The target was the regulatory protein RecX from Alcanivoracaceae.

Target sequence: MSEPLTEAELRQRAVALLARRDHSRRELVTKLQQRLGDQPALEAVLAWCEEHDFIDDRRFAGFFVRARIERGQGMLRIRQELQLKGVENDWIAEALENAEVDWFALAKDVRARRFRQYPQDQKEKAKQLRFLQSRGFNAEQSFAALDMQDAELD

Starting nanobody, numbered sequentially along the chain: EVQLLESGGGEVQPGGSLRLSCAASGFTIEGLVMSWYRQAPGKQREWVSVISYTGKIVYAESVKGRFTISRDNAKNTLYLQMSSLRAEDTAVYYCARRSFDPRLGDITSWGQGTLVTVKP

Folding the sequences together gives this model.
């Protein structure tokens, strides 16, 4: 039977994680519980972290969205990942809106970076479509990215 | 260009004191999460002290009461005053800035480090 950490001891463990990088609230809870088990001081430490801006899910979502757009991820995958990290839906929507992304243009860029040519037959079209959908682009965005007539030499 | 330049390391006897400095350039340290880390030979880099966005200071338990972090915003410099030094404090000490890069996400920027040796 392990003894629980004091609030001061648990705060030390939380700060060690947060000094390195930003975390969502759920991400921090998950890491602390995985490494240390259930800790009675957890809610007090989380409140302290929030009070001192060590965690802030709204801030986390904003940075997460920008980073994933740079990696070429579509909105559906970004939303799913933020939901898994425990960010509330209103803040996910805000972060996606604030990024001011043209998702159709991003899908076109992501396709072009992976594939040198537009698809020449149905097999290749299906292959490139599956890739874009796996990156998190919806069907409309993915289909538009494959439309050679919309590409009009741009 | 972002740079962090640590200085002030050296050899010291147990119980001695040193003051480390970290001169920052290419950015302003005020309002950022700034920290000191250390890495002993063969060990992972570990945090020593951190200043939060709001200026809250937190120390690792192994150094609490012996080390003091501070910053001089006018000189854009972070300090670590170390006292009552022990052999276990021997390490390369790094100044660090936590920041966001749109391409890479959350990153930590490091200085070159400055060696502190506490003689046995």
């Amino acid at each position: 039977m392990s003894e629980p950490l004091t609030e001061a001891e648990l705060r030390q463990r939380a700060v060690a994680l947060l000094a390195r990088r930003d975390h969502s609230r759920r991400e921090l809870v998950t890491k602390l519980q995985q490494r240390l088990g259930d800790q009675p001081a957890l809610e007090a430490v989380l409140a302290w972290c929030e009070e001192h801006d060590f965690i802030d899910d709204r801030r986390f979502a904003g940075f997460f969205v920008r980073a994933r757009i740079e990696r070429g991820q579509g909105m559906l995958r970004i939303r799913q990942e933020l939901q898994l990290k425990g960010v509330e839906n209103d803040w996910i929507a805000e972060a996606l809106e604030n990024a001011e992304v043209d998702w159709f243009a991003l899908a076109k860029d992501v396709r072009a970076r992976r594939f040198r040519q537009y698809p020449q037959d149905q097999k290749e079209k299906a292959k490139q479509l599956r890739f874009l959908q796996s990156r998190g682009f919806n069907a409309e965005q993915s289909f538009a990215a494959l439309d050679m007539q919309d590409a009009e030499l741009d | 260009e972002v740079q962090l330049l640590e200085s002030g390391g050296g050899e010291v006897q147990p119980g001695g004191s040193l003051r480390l400095s970290c001169a920052a350039s290419g950015f302003t340290i005020e309002g950022l999460v700034m920290s000191w880390y250390r890495q002993a030979p063969g060990k992972q880099r570990e945090w020593v002290s951190v200043i939060s966005y709001t200026g809250k200071i937190v120390y690792a338990e192994s150094v609490k009461g012996r080390f003091t972090i501070s910053r001089d915003n006018a000189k854009n410099t972070l300090y670590l005053q170390m006292s009552s030094l022990r052999a276990e404090d021997t390490a390369v000490y790094y100044c660090a800035r936590r920041s966001f890069d749109p391409r890479l996400g959350d990153i930590t920027s490091w200085g070159q480090g400055t060696l502190v040796t506490v003689k046995p």

All structures and changes in binding were predicted by computation, and none was confirmed experimentally.

## Variant 1: Arg98→Tyr

In the binder's CDR3, Arg98 hydrogen-bonded to the backbone of target Leu18 and lay against Ala19, Arg20 and Arg21, close to the like charge of Arg59. Arg98→Tyr appeared highly detrimental to predicted binding. The variant could not be placed reliably on the target, but losing arginine's reach and hydrogen bonding may have outweighed any relief from repulsion. The starting design remained the current lead.

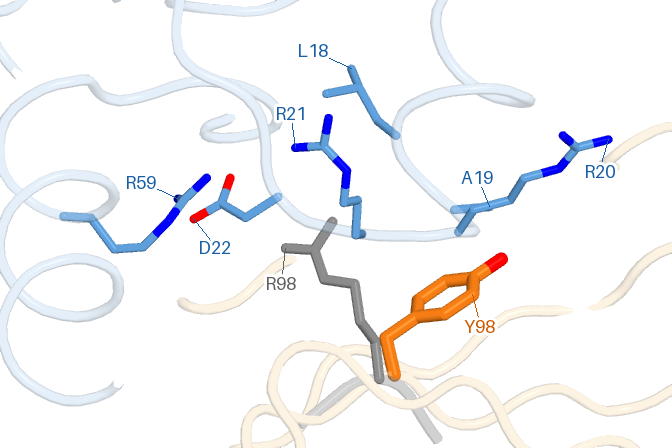
Arg98→Tyr beside target Leu18 to Asp22 and Arg59, with the old side chain gray, the new one orange and target residues blue. These views use one predicted model apiece and draw its polar contacts as dashes; the text follows the consensus of the predictions, so the two can differ.

## Variant 2: Thr54→Asn and Arg98→Asp

A charge reversal at binder position 98 accompanied the replacement of CDR2 Thr54, which touched target Asp53. The pair was expected to weaken binding greatly and was discarded. Again, no dependable binding mode emerged. Aspartate was perhaps too short to replace arginine's contacts, although its effect could not be separated from that of Asn54.

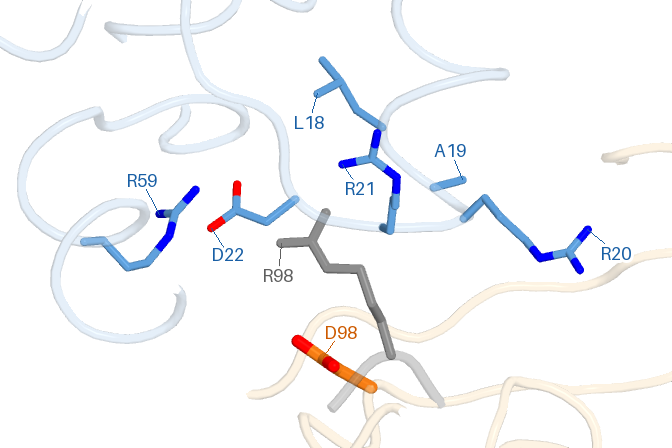
Arg98→Asp, superimposed on the earlier design's pose, near target Leu18 to Asp22 and Arg59.

## Variant 3: Tyr53→Thr and Pro102→Trp

CDR2 Tyr53 rested on target Asp53 and Arg59, while CDR3 Pro102 only grazed target Arg66, Ala67 and Glu70. With threonine and tryptophan in their places, predicted binding fell, and neither was kept. The modelled complex was too uncertain to show whether lost aromatic packing or added bulk was responsible.

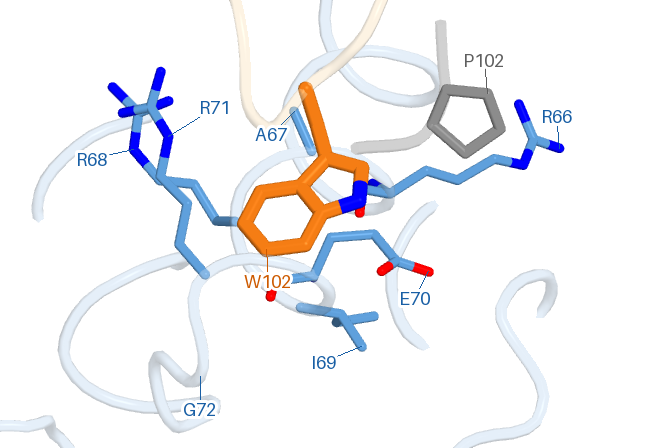
Pro102→Trp, superimposed on the earlier design's pose, beside target Arg66 to Gly72.

## Variant 4: Ser52→Asn

Ser52 of CDR2 sat against Phe54 in a target loop. Our model estimated that Ser52→Asn boosted binding, and this variant became the current lead. Asparagine retained that contact and added a hydrogen bond to the backbone of target His52, probably because its amide reached farther than serine's hydroxyl. Elsewhere, binder Phe100 gained contact with target Ala67.

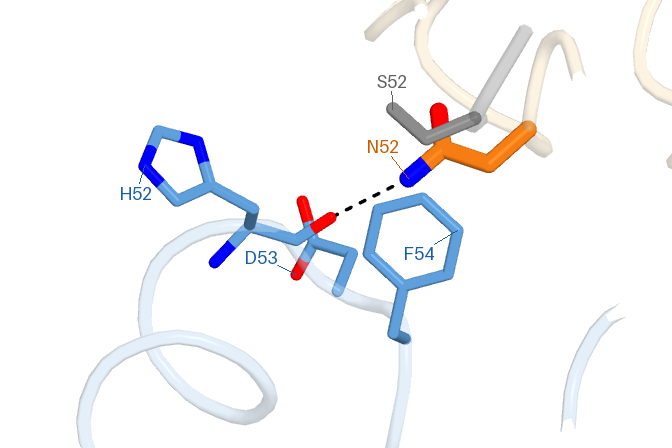
Ser52→Asn with target His52, Asp53 and Phe54.

## Variant 5: Val33→Phe

Val33 in CDR1 made only marginal contact with target Ala19. Val33→Phe appeared beneficial to modelled binding and joined Asn52 in the current lead. The ring packed against target Ala19 and Phe54, suggesting that it filled a hydrophobic space too large for valine. Binder Val50 also gained contact with target Val15, and target Asp22 acquired a salt bridge to binder Arg98 and contact with Phe100. Binder Pro102 lost its packing against target Glu70.

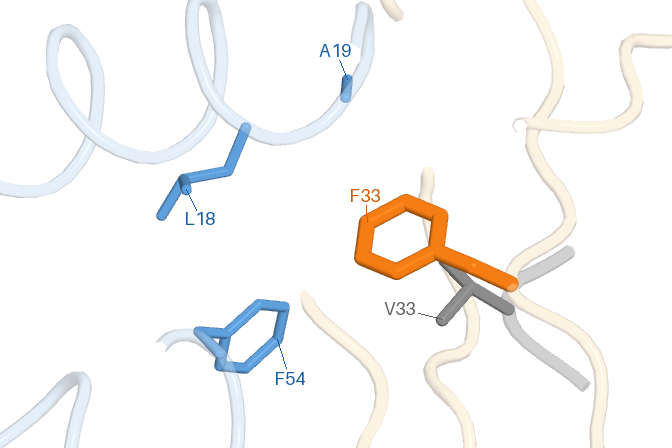
Val33→Phe with target Leu18, Ala19 and Phe54.

## Variant 6: Tyr59→Ile and Phe100→Val

CDR2 Tyr59 hydrogen-bonded through its backbone to target Gln12, and CDR3 Phe100 contacted target Asp22, Phe60, Phe63 and Phe64. The two substitutions were expected to leave binding about as it was and were not adopted. Ile59 preserved the hydrogen bond, which required no particular side chain. Val100 touched only Phe63, and binder Thr54 lost a hydrogen bond to target Asp53. The broader contacts of Phe100 therefore seemed dispensable, unless Ile59 compensated for them.

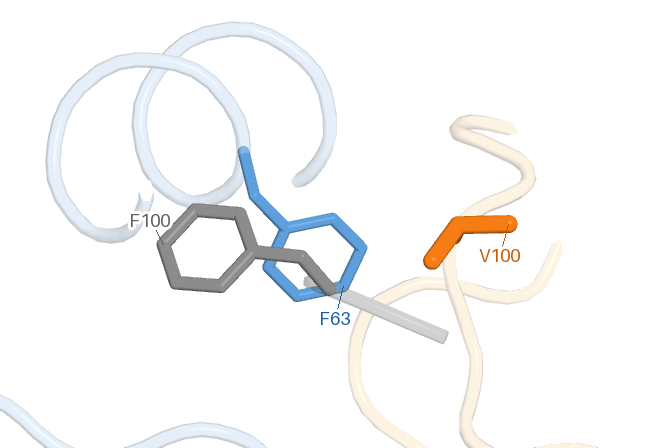
Phe100→Val beside target Phe63, with the old binder superimposed on the new pose.

## Variant 7: Lys56→Phe

Lys56 of CDR2 lay along target His52 and Phe54. With Lys56→Phe in place, computed binding stayed roughly level, so lysine was retained. The ring kept both contacts and reached target Trp48. This gain may have been offset by losses elsewhere: binder Thr54's hydrogen bond to target Asp53, Val58's contact with target Val15, and Arg98's salt bridge to target Asp22.

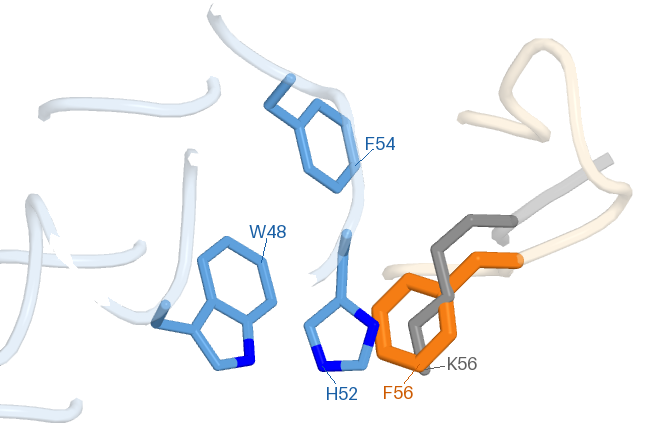
Lys56→Phe with target Trp48, His52 and Phe54.

## Variant 8: Phe100→Tyr

This substitution added a hydroxyl to the binder ring that contacted target Asp22, Phe60, Phe63 and Phe64. Our model estimated that it did not appreciably change binding, and the current lead stood. Tyrosine instead rested on target Ala67 and hydrogen-bonded to its backbone, while binder Pro102 regained contact with target Glu70. One set of interactions had apparently been exchanged for another of similar value.

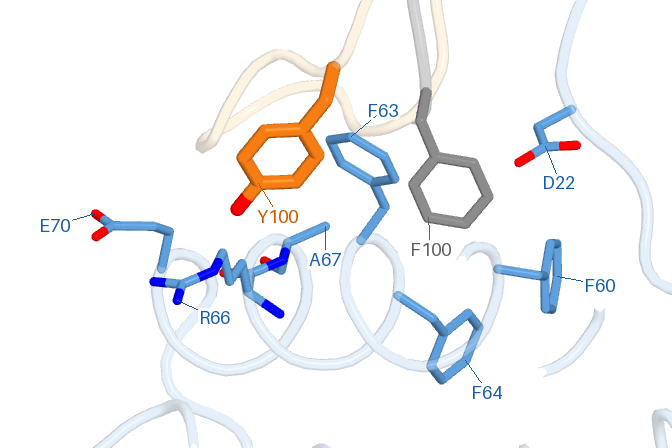
Phe100→Tyr among target residues including Asp22, Phe60, Phe63, Phe64 and Ala67.

## Variant 9: Phe100→Leu and Arg103→Ser

Within CDR3, Phe100 faced the target's phenylalanine cluster, and Arg103 pressed against target Arg71 despite their shared positive charge. Together, Phe100→Leu and Arg103→Ser appeared beneficial to predicted binding, and both entered the current lead.

Leu100 touched target Phe63, and Ser103 hydrogen-bonded to target Arg68. New contacts also linked binder Asp101 to target Ala67 and binder Pro102 to target Phe60, while binder Lys56 formed a salt bridge with target Asp53. Relief of charge repulsion was a plausible explanation, but neither substitution was tested alone.

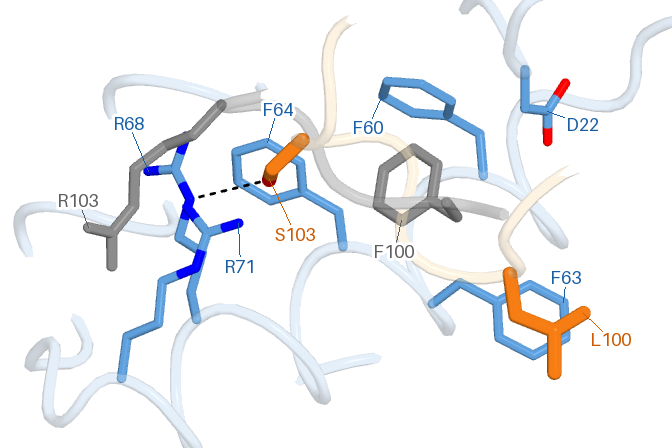
Phe100→Leu and Arg103→Ser with target Asp22, Phe60, Phe63, Phe64, Arg68 and Arg71.

## Variant 10: Ser103→Ala and Ile107→Arg

Binder Ser103 supplied the hydrogen bond to target Arg68, while Ile107, also in CDR3, packed against target Arg20 and shared a backbone-to-backbone hydrogen bond with it. Replacing both was expected to weaken binding, and the variant was set aside. Ala103 touched target Phe64 but had no hydroxyl to offer Arg68. Arg107 made no stable contact, possibly because Arg20 repelled it.

Binder Ser99 took up contacts with target Arg20 and Arg21, but Arg98 no longer packed against Arg20, and binder Thr54 and Lys56 lost their polar links to target Asp53. Either substitution could have contributed.

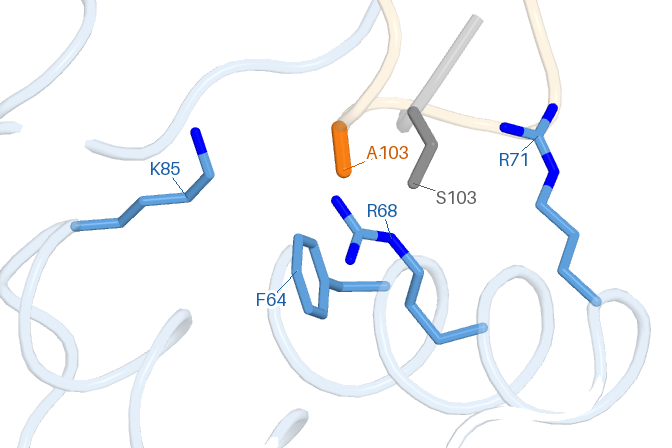
Ser103→Ala with target Phe64, Arg68, Arg71 and Lys85.

## Variant 11: Phe33→Met

Phe33 of CDR1 spanned target Ala19 and Phe54. With Phe33→Met in place, predicted binding fell sharply, and phenylalanine was kept. Methionine touched only Phe54. Binder Val50 lost target Val15, and both polar links to target Asp53 disappeared, although binder Tyr53 and Ser99 gained hydrogen bonds to target Arg59 and Arg20, respectively. Since both valine and methionine fared worse than phenylalanine, the site seemed to favor a broad, rigid ring over hydrophobicity alone.

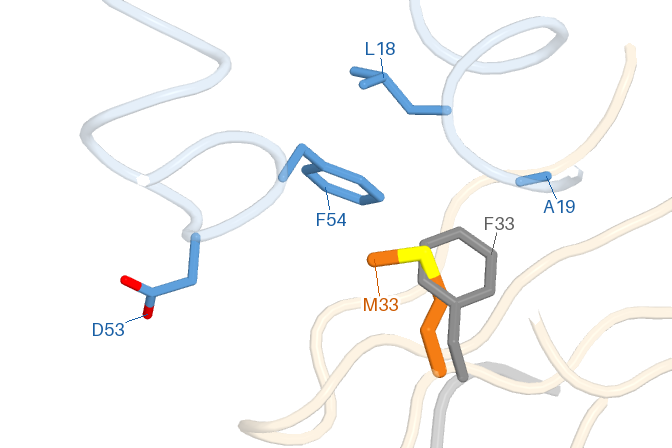
Phe33→Met with target Leu18, Ala19, Asp53 and Phe54.

## Variant 12: Asp101→Gln and Asp106→Tyr

Both CDR3 aspartates formed salt bridges, Asp101 with target Arg71 and Asp106 with target Arg20, and Asp101 also touched target Ala67. Our model estimated that the paired substitutions diminished binding, so the current lead was unchanged. Gln101 stayed against Ala67 and hydrogen-bonded to target Glu70, whereas Tyr106 scarcely reached Arg20. Binder Lys56 also lost its salt bridge. Removing two charges complementary to the target probably explained the decline, although their separate shares were unresolved.

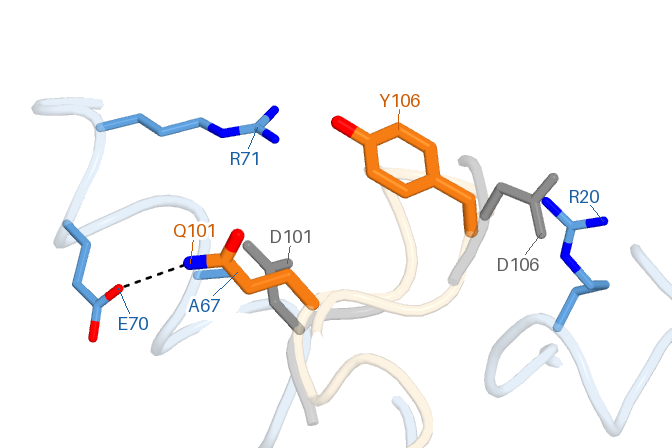
Asp101→Gln and Asp106→Tyr with target Arg20, Ala67, Glu70 and Arg71.

## Variant 13: Arg98→Leu and Leu100→Tyr

Binder Arg98 hydrogen-bonded to the backbone of target Leu18, lay along Arg20 and Arg21, and formed a salt bridge with Asp22. Binder Leu100 touched target Phe63. The two substitutions appeared detrimental to computed binding and were dropped. Leu98 preserved packing against Arg20 and Arg21 but neither polar interaction, while Tyr100 still met Phe63. Binder Lys56 lost its salt bridge, and Ile107 its packing against target Arg20. Because Tyr100 had been tolerated earlier, loss of arginine was the likelier cause, though it was not isolated here.

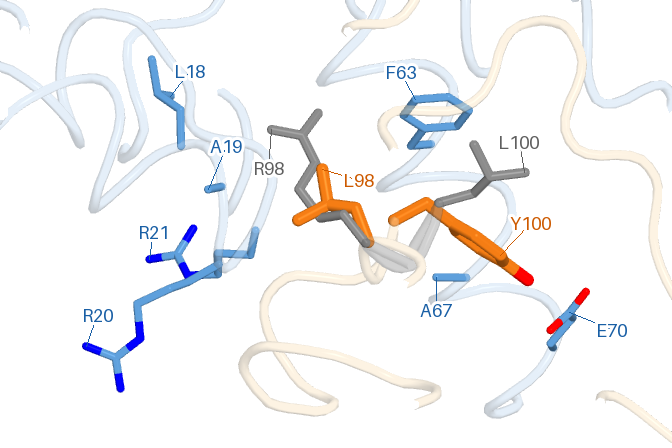
Arg98→Leu and Leu100→Tyr with target Leu18 to Arg21, Phe63, Ala67 and Glu70.

## Variant 14: Asp101→Ala

Binder Asp101 rested on target Ala67 and paired with Arg71. Asp101→Ala was expected to weaken binding and was not carried forward. Alanine lost the salt bridge and only brushed Ala67. Binder Asp106 and Ile107 also lost their polar interactions with target Arg20, as did Lys56 with target Asp53. The aspartate may therefore have helped position CDR3 as well as complementing a target charge.

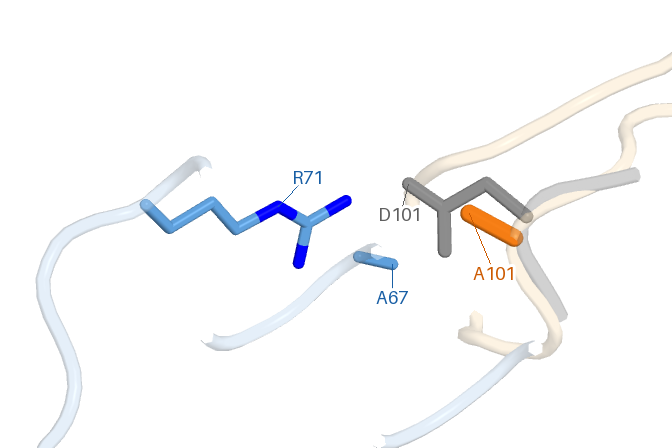
Asp101→Ala with target Ala67 and Arg71.

## Variant 15: Asn52→Ser

This substitution restored the original CDR2 serine where Asn52 touched target Phe54 and hydrogen-bonded to the backbone of His52. With serine back in place, modelled binding fell, and asparagine was retained. Ser52 kept the packing but lost the hydrogen bond. Binder Lys56 also lost its salt bridge, and Leu100 its contact with target Phe63. The reversal supported the inference that the amide's reach mattered.

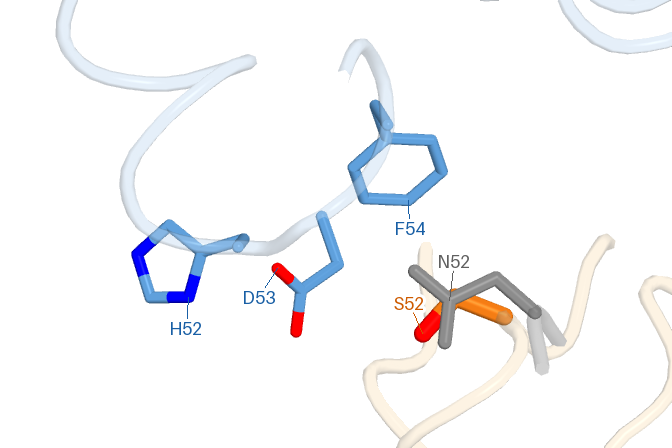
Asn52→Ser with target His52, Asp53 and Phe54.

## The resulting design and the preferences of RecX

Variant 9 was the best design overall. It carried Val33→Phe, Ser52→Asn, Phe100→Leu and Arg103→Ser, had a confidently modelled interface, and was predicted to bind far better than the starting nanobody.

Final sequence: EVQLLESGGGEVQPGGSLRLSCAASGFTIEGLFMSWYRQAPGKQREWVSVINYTGKIVYAESVKGRFTISRDNAKNTLYLQMSSLRAEDTAVYYCARRSLDPSLGDITSWGQGTLVTVKP

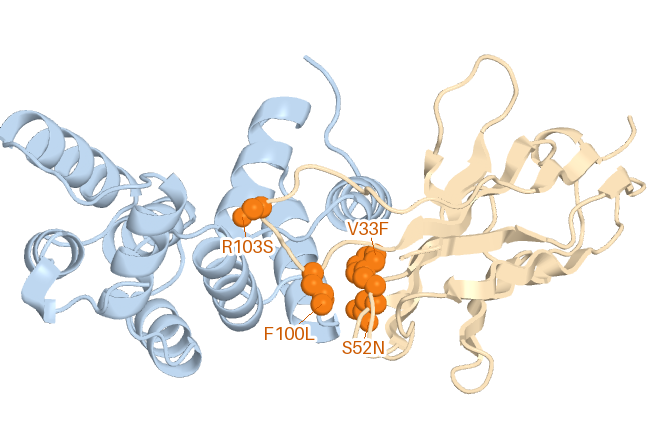
The final complex, with the target pale blue, the binder pale orange and side chains that differ from the start as orange spheres.

Around target Ala19 and Phe54, the predictions favored an aromatic ring at binder position 33 and an asparagine at 52 able to reach the target backbone. Binder Trp47, Val50 and Val58 extended this hydrophobic surface over target Val15, although they were never varied.

In CDR3, the predictions favored Arg98, which engaged target Leu18 and Asp22, and acidic partners for target Arg71 and Arg20, with firmer evidence for binder Asp101 than for Asp106. Position 100 accepted several hydrophobic or aromatic side chains, and the best combination paired leucine there with a small, polar serine at 103.

The changes to avoid were replacing binder Arg98, removing the ring at 33, shortening Asn52 and neutralizing Asp101. Paired substitutions also argued, less conclusively, against positive charges at binder positions 103 and 107, where they would face the target's own arginines.